Designing a minibinder against an Aha1-like domain

The surface the binder covers is a long helical stretch of the target, rich in aromatic and other nonpolar side chains, together with nearby strands, loops and the end of the chain. The target is an Activator of Hsp90 ATPase homologue 1/2-like C-terminal domain-containing protein from the Bacteroidota/Chlorobiota group, and the binder has 64 residues in three helices. All structures and outcomes here come from computation, and none from experiment.

Target sequence: MAKKFKYNWKEFTLQAAFRGTPEKLFKMWTEPKLLCKWFLTGAKVELKKGGEYVFMWVNDAMESGKVLEVRKNSLFSFTFAGGKCDVKFRKSGKDCVVTLRQYGILTDESHKVGTHMGCQLGWTFFFANLKSVLESGTDLREFNPKHLKEGTVFY

Starting binder: MFFFFFFFGFYSLLKENPELREILKEFKRYVDQGDYESADEKAREFEREVFREVGRRIRERRRR

Predicted complex (target, then binder):
């Protein structure tokens, strides 16, 4: 009888290399003005353990929560989507390797779809946009309200 | 709690990349069937294609 590996629906990891230092990438993830260049349209971040944050995206979606841990240029940890995110920054030559781990994800059907896979796809886009902004100056986000509405009916 | 990023994050890429649109259709089909492991495998295929497309665009702009 063969054993099957089970999917770990409680967490996922996304990793990519970005041209820049850990200091630059850490700032891109923690400073409101820099967050707004690739990820958000509004932000407040009290960058300390127990600090509060507010993220606002182009479609008026909002998330607020707590900063869980900060290690300068190395780790930004925060509450997210009912669970937690750890964002780590590591030097690799001329690049910074950024590793996002989202964990503490509930495993019922709604969270598998809406949180595990939904957040993973969302982070995929924003990692790709961060790379585009940093390495080519091009912001891939859509800001036209008409297109944002139409996007919900794709496929 | 958390919203789908598909419609606001991917609009430009989906409009211009038919392969991404096809992968997304297959993803949604597996979700509708309740086959979440196959859906997750499609989400990872989507991830690979997103990074491949963006990497191509970055290299193209650098050659200008």
């Amino acid at each position: 009888m063969a054993k099957k590996f089970k999917y770990n629906w409680k967490e996922f990891t996304l990793q990519a290399a970005f041209r820049g230092t850990p200091e630059k990438l850490f700032k891109m993830w923690t400073e409101p003005k820099l967050l707004c260049k690739w990820f958000l349209t509004g932000a407040k971040v009290e960058l300390k353990k127990g600090g509060e944050y507010v993220f606002m995206w182009v479609n008026d979606a909002m998330e607020s929560g707590k900063v869980l841990e900060v290690r300068k240029n190395s780790l930004f940890s925060f509450t997210f989507a009912g669970g937690k995110c750890d964002v780590k920054f590591r030097k690799s030559g001329k690049d910074c390797v950024v590793t996002l781990r989202q964990y503490g994800i509930l495993t019922d059907e709604s969270h598998k779809v809406g949180t595990h896979m939904g957040c993973q796809l969302g982070w995929t886009f924003f990692f790709a946009n961060l790379k585009s902004v940093l390495e080519s100056g091009t912001d891939l986000r859509e800001f036209n309200p008409k297109h944002l509405k139409e996007g919900t009916v794709f496929y | 709690m958390f919203f789908f990023f598909f419609f606001f994050g991917f609009y430009s890429l989906l409009k211009e990349n038919p392969e991404l649109r096809e992968i997304l259709k297959e993803f949604k089909r597996y979700v509708d069937q309740g086959d979440y492991e196959s859906a997750d495998e499609k989400a990872r295929e989507f991830e690979r294609e997103v990074f491949r497309e963006v990497g191509r665009r970055i290299r193209e702009r650098r050659r200008r």

At the start, the binder's first helix lays several phenylalanines against target residues including Trp57, Leu121, Phe125 and Phe126. Its second helix reaches the target's Met117 and Tyr155, and its third runs from the target's Trp9 to Ser136. Each step edits the best design so far and is compared with it.

Step 1. Does K25E weaken or strengthen the binder's grip on the target?

Prediction: Neither, the grip is essentially unchanged. Lys25, in the binder's second helix, only grazes the target's Tyr155, and glutamate makes no lasting contact. Reversing the charge probably matters little so near the edge of the interface. The starting design stays.

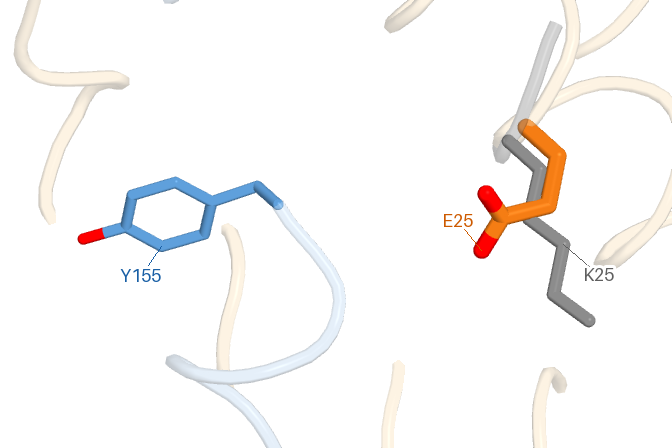
K25E beside the target's Tyr155, with the old side chain gray, the new one orange and target residues blue. Dashes in these pictures mark polar contacts in a single prediction; the description keeps to bonds found in a majority of the models.

Step 2. Is binding enhanced by G9F?

Prediction: No, it is essentially unaltered. Gly9, in the binder's first helix, hardly reaches the target's Phe125, whereas phenylalanine lies against Trp57, Val58, Phe125 and Phe126. However, the binder's Phe5 loses the target's Cys119, Gly122 and Phe126, so the new ring may be trading one set of contacts for another. It is not kept.

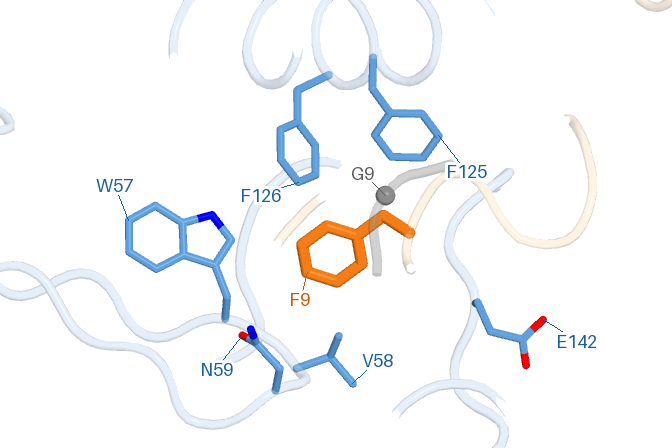
G9F among the target's Trp57, Val58, Phe125 and Phe126.

Step 3. Does M1I/F10W tend to improve or spoil binding?

Prediction: It seems to do neither. At the binder's tip, isoleucine just brushes the target's Gly114, where methionine had no steady partner. In the first helix, Trp10 keeps the old phenylalanine's contact with the target's Phe125 but exchanges Leu121 for Thr124. The larger ring appears to shift the contact without improving it, and both edits are dropped.

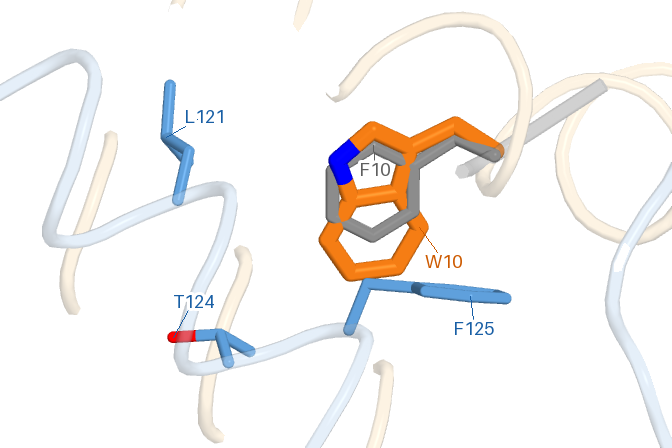
F10W with the target's Leu121, Thr124 and Phe125.

Step 4. Does D40L weaken binding?

Prediction: No, it strengthens it. Asp40, in the binder's third helix, sits against the target's Tyr7 and Trp9. Leucine keeps both and adds Met117. Burying a carboxylate among nonpolar groups costs it favorable contact with water, so a hydrocarbon of similar size probably suits this patch better. D40L is carried forward.

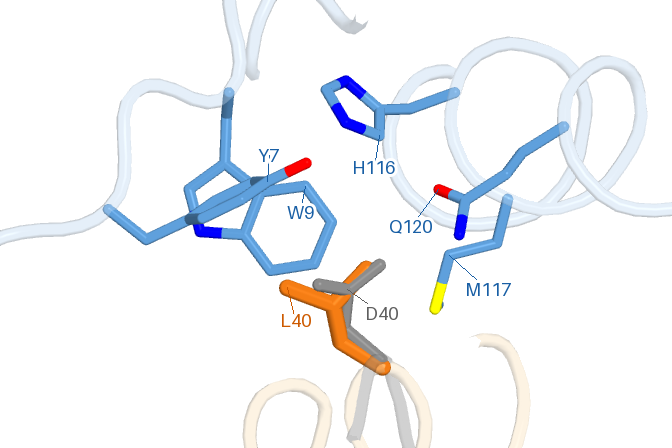
D40L beside the target's Tyr7, Trp9 and Met117.

Step 5. Would G9E/F10M be a gain or a loss for binding?

Prediction: A gain. Gly9 has only glancing contacts, while Glu9 rests against the target's Val58, Phe126 and Arg141 and forms a backbone-to-backbone hydrogen bond with Glu142. Met10 meets the target's Phe125, as phenylalanine did. Farther away, the binder's Arg62 gains a salt bridge to the target's Glu135.

Since phenylalanine at position 9 brought no predicted benefit, filling space seems insufficient. The backbone bond may help, as may the flexibility of methionine, but neither edit is tested alone. Both are carried forward.

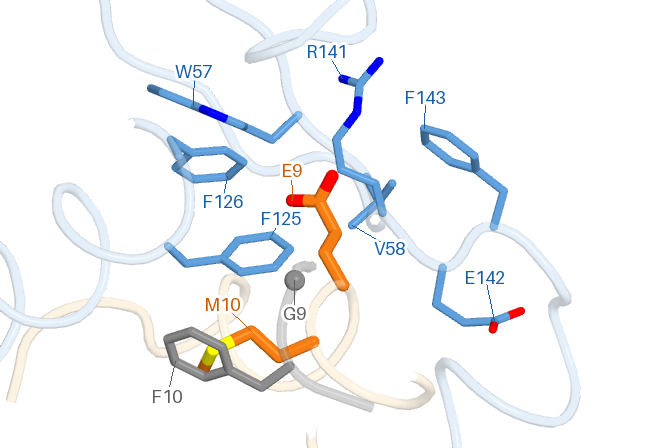
G9E/F10M near the target's Val58, Phe125, Phe126, Arg141 and Glu142.

Step 6. Would R21E/Y36F give a better binder than the best design so far?

Prediction: No, an equivalent one. In the second helix, glutamate gives up Arg21's contact with the target's Phe154. In the third, Phe36 keeps the tyrosine's contacts with the target's Trp9, Glu109, Val113 and Met117 and adds Lys112. Unless the two effects cancel, both the arginine and the tyrosine hydroxyl look dispensable. Neither edit is kept.

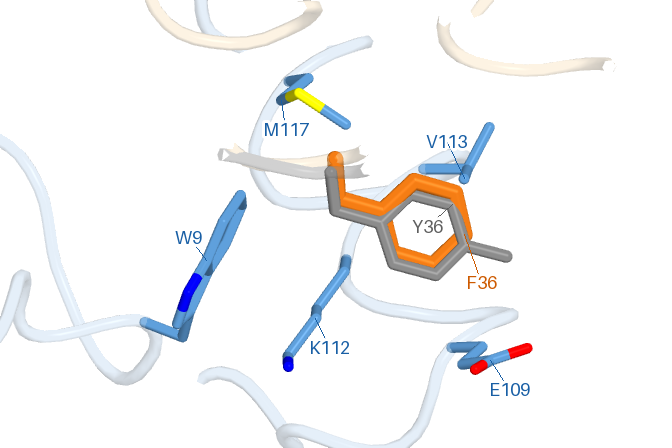
Y36F among the target's Trp9, Glu109, Lys112, Val113 and Met117.

Step 7. Does F7I loosen or tighten the grip?

Prediction: Neither, it is about the same. Phe7, in the binder's first helix, leans on the target's Tyr155, and so does isoleucine. This contact apparently does not need two aromatic rings. Phe7 stays.

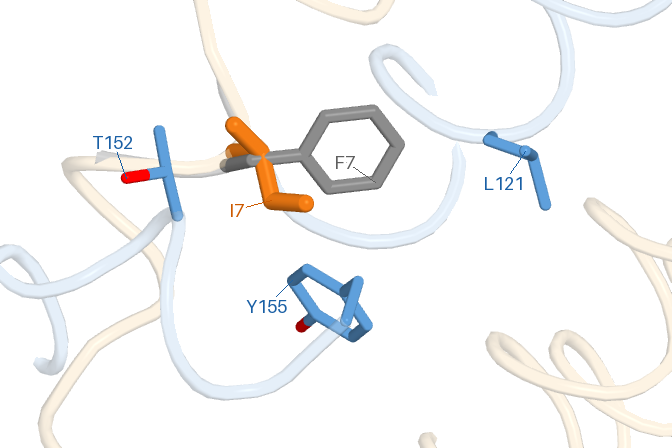
F7I near the target's Leu121, Thr152 and Tyr155.

Step 8. Is binding enhanced by F5P/Y11F?

Prediction: No, it is essentially unaltered. Pro5 retains the old phenylalanine's contacts with the target's Trp57 and Ala61 but loses Phe126. Proline lacks a backbone NH, which may be tolerable this close to the start of a helix. Phe11 keeps the tyrosine's neighbors on the target, Glu142, His147, Glu150 and Phe154, and adds Gly151, suggesting that the ring can serve without its hydroxyl. The pair is set aside.

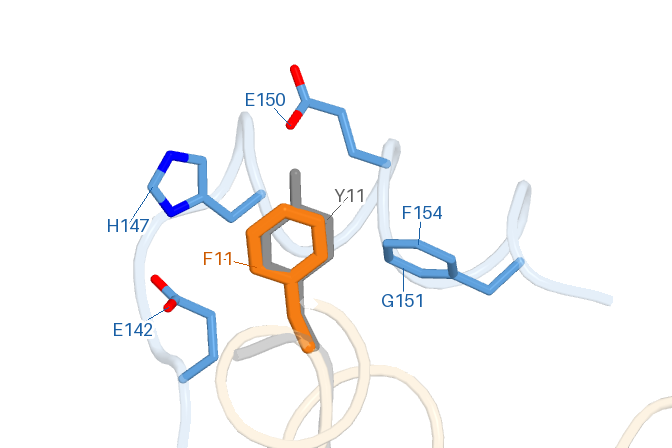
Y11F with the target's Glu142, His147, Glu150, Gly151 and Phe154.

Step 9. Does E47Q tend to improve or spoil binding?

Prediction: It seems to do neither. Glu47, in the binder's third helix, touches the target's Leu14 and Thr124, and glutamine does the same. With shape preserved and no salt bridge to lose, the charge appears unimportant. Glu47 stays.

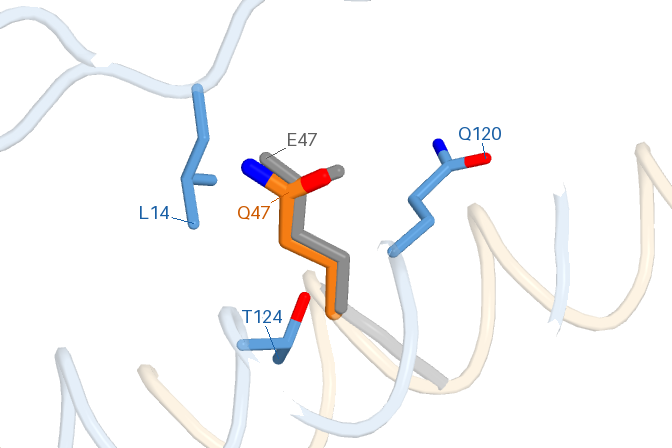
E47Q beside the target's Leu14, Gln120 and Thr124.

Step 10. Does F7V weaken binding?

Prediction: No, binding looks unaffected. The binder's Phe7 rests on the target's Tyr155, whereas the shorter valine only skims Gly151 and Tyr155. Taken with the isoleucine result, this suggests that the side chain at position 7 contributes little. The edit is not kept.

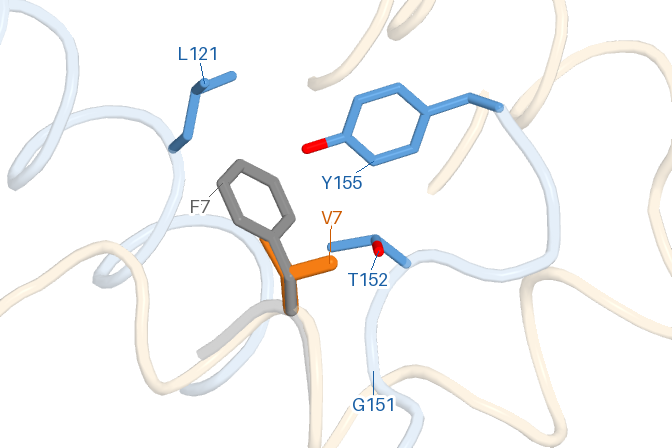
F7V near the target's Gly151, Thr152 and Tyr155.

Step 11. Would R21A/F27V/R44K/F46Q be a gain or a loss for binding?

Prediction: A loss. In the second helix, Ala21 still touches the target's Phe154, but valine forfeits Phe27's contacts with Met117 and Leu121. In the third, Lys44 settles against the target's Tyr7 and Gln120, which arginine only grazed, while Gln46 keeps Leu121 and loses Thr124.

Removing two rings from the nonpolar face of the target's helix is the likeliest cause, and it could also loosen the binder's own core. With four edits together, none can be singled out. All are discarded.

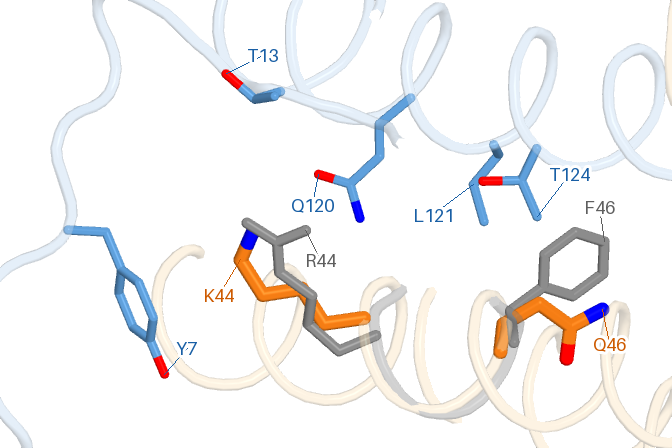
R44K/F46Q with the target's Tyr7, Gln120, Leu121 and Thr124.

Step 12. Would F6I/F8S/S12K/A43L give a better binder than the best design so far?

Prediction: Yes, a better one. In the first helix, Ile6 keeps the old contacts with the target's Gly122 and Phe126 and adds Phe125. Phe8 lay against the target's Leu148 and Thr152, while Ser8 hydrogen bonds to Asn59 and the backbone of Leu148. Ser12 bonded to the target's Glu142; Lys12 reaches the backbones of Asp139 and Arg141 and bonds to Glu142 through its own backbone. In the third helix, Leu43 fits against the target's Met117, Gln120 and Leu121, where alanine scarcely made contact.

A plausible reading is that polar side chains now meet polar groups while branched hydrocarbons fill nonpolar gaps. The credit belongs to the group, and all four edits are carried forward.

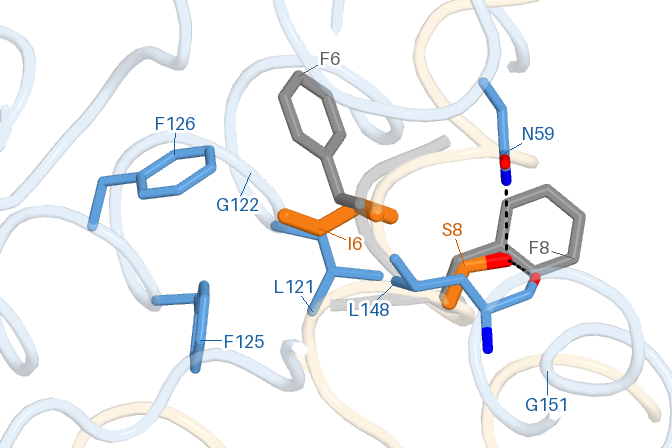
F8S and F6I near the target's Asn59, Gly122, Phe125, Phe126 and Leu148.

Step 13. Does K25Y/F46Y weaken or strengthen the grip?

Prediction: Neither, it is essentially unchanged. The binder's Lys25 now rests on the target's Tyr155, and tyrosine makes only light contact there and with Phe154. Tyr46 stays against the target's Leu121 and Thr124 and adds hydrogen bonds to the backbones of Leu121 and Phe125. Those bonds may merely repay the cost of taking a hydroxyl out of water. Neither edit is kept.

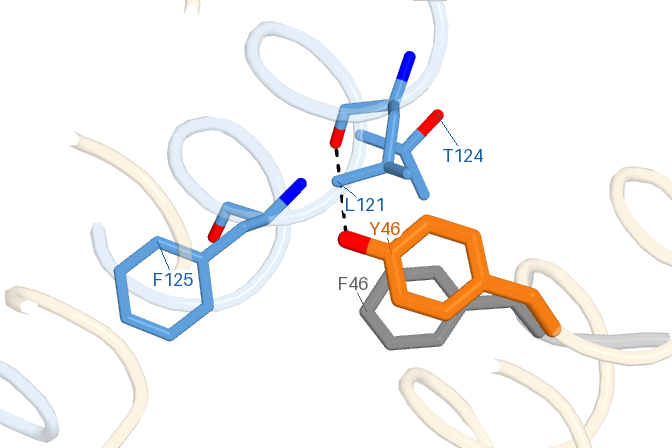
F46Y against the target's Leu121, Thr124 and Phe125.

Step 14. Is binding enhanced by L14M/A39I?

Prediction: No, it is essentially unaltered. The binder's Leu14, in the first helix, touches the target's Phe154, while methionine only brushes Thr152. In the third helix, isoleucine firms up Ala39's faint contact with the target's Met117. One nonpolar contact may offset the other, and the pair is dropped.

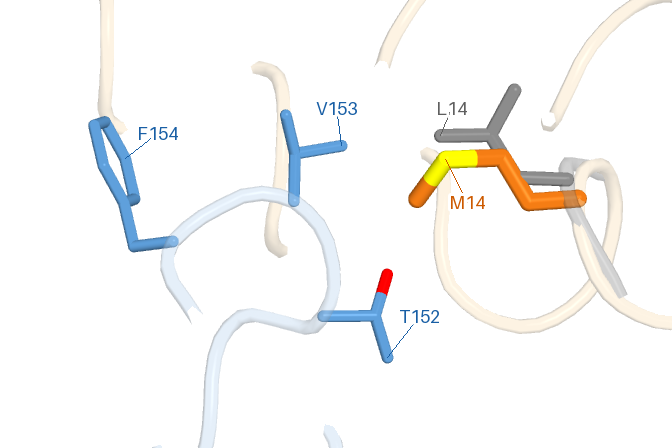
L14M near the target's Thr152, Val153 and Phe154.

Step 15. Does Y36K tend to improve or spoil binding?

Prediction: It seems to do neither. The binder's Tyr36 here hydrogen bonds to the target's Glu109 and touches Trp9, Lys112, Val113 and Met117. Lysine loses the last two but forms a salt bridge with Glu109. The charge pair may compensate for the missing ring, so this position seems open to more than one chemistry. Tyr36 stays.

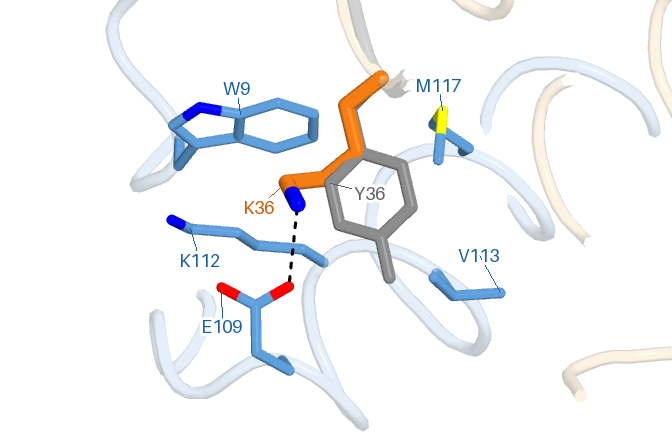
Y36K with the target's Trp9, Glu109, Lys112, Val113 and Met117.

Step 16. Does K15L weaken binding?

Prediction: No, binding looks unaffected. Lys15, in the binder's first helix, lies against the target's Phe154, and leucine has no persistent contact. The lysine's contribution is probably small, and the edit is not kept.

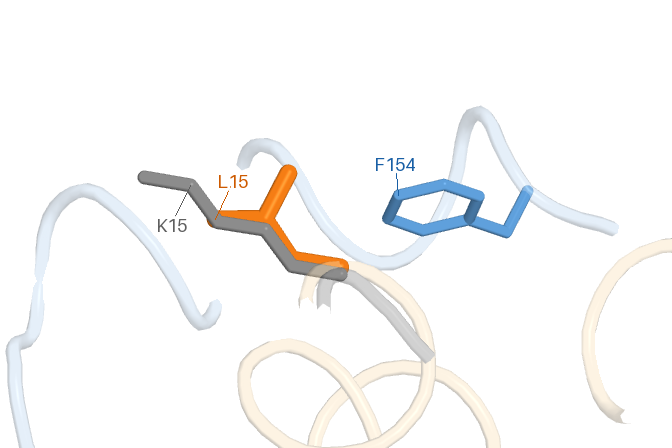
K15L near the target's Phe154.

Step 17. Would E37M/E47R be a gain or a loss for binding?

Prediction: Neither one. In the third helix, Glu37 touches the target's Phe5, and methionine moves to the target's Tyr7. Arg47 meets the target's Thr124 just as glutamate does. Negative, neutral and positive side chains have all given similar predictions at position 47, suggesting that charge counts for little there. Both edits are set aside.

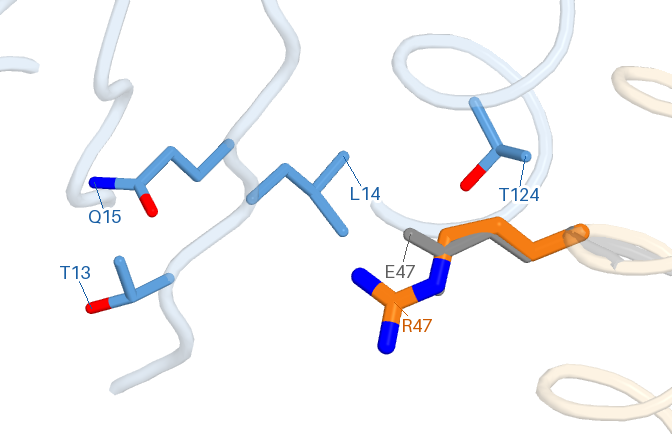
E47R near the target's Thr13, Leu14, Gln15 and Thr124.

Step 18. Would L13I/F51Y give a better binder than the best design so far?

Prediction: No, an equivalent one. At position 13 in the first helix, isoleucine exchanges the target's Phe125 for Leu140. In the third helix, Tyr51 keeps the phenylalanine's contacts with the target's Phe127, Ala128 and Lys131 but loses Ala16. These conservative edits seem only to rearrange contacts, and neither is kept.

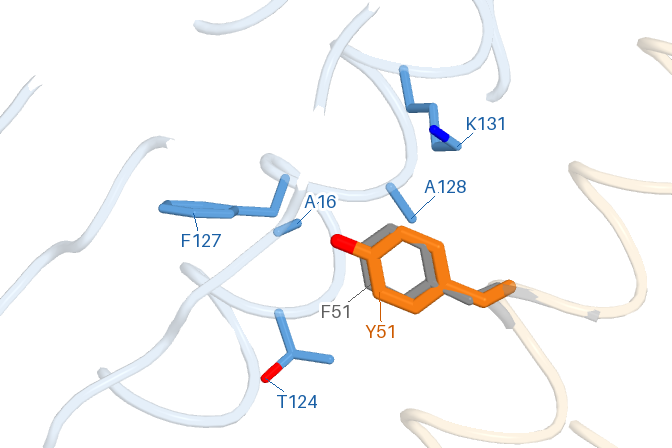
F51Y among the target's Ala16, Phe127, Ala128 and Lys131.

The best design overall comes from step 12 and carries F6I/F8S/G9E/F10M/S12K/D40L/A43L. It is predicted to bind far better than the starting design, with a confidently modelled interface.

Final binder: MFFFFIFSEMYKLLKENPELREILKEFKRYVDQGDYESALEKLREFEREVFREVGRRIRERRRR

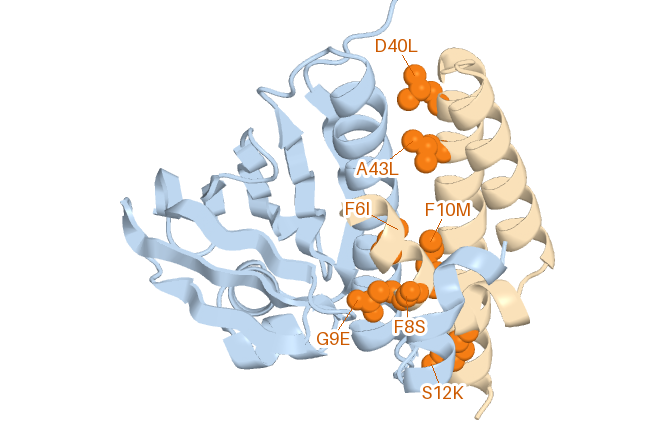
The whole final complex, with the target pale blue, the binder pale orange and side chains that differ from the start as orange spheres.

The predictions favor a binder that covers the target's helix from Met117 to Ala128 with nonpolar side chains. The clearest single lesson is leucine in place of aspartate at binder position 40, against the target's Tyr7, Trp9 and Met117. Leu43 extends that cover, alongside rings at binder positions 27, 46 and 51, while Ile6 and Met10 meet the target's Phe125.

Where the first helix meets the target's Asn59 and the stretch from Asp139 to Leu148, the predictions favor hydrogen bonding, much of it to backbone. The binder's Ser8, Glu9 and Lys12 supply it, although each arrived with other edits. Binder positions 7, 15, 25, 36 and 47 tolerate the replacements tried.

The predictions argue against leaving a carboxylate at position 40 and, less certainly, against giving up the rings at 27 and 46 together. They give no reason to add bulk or contacts for their own sake: Phe9, Trp10 and Tyr46 each find new interactions, yet the designs carrying them are predicted to bind no better.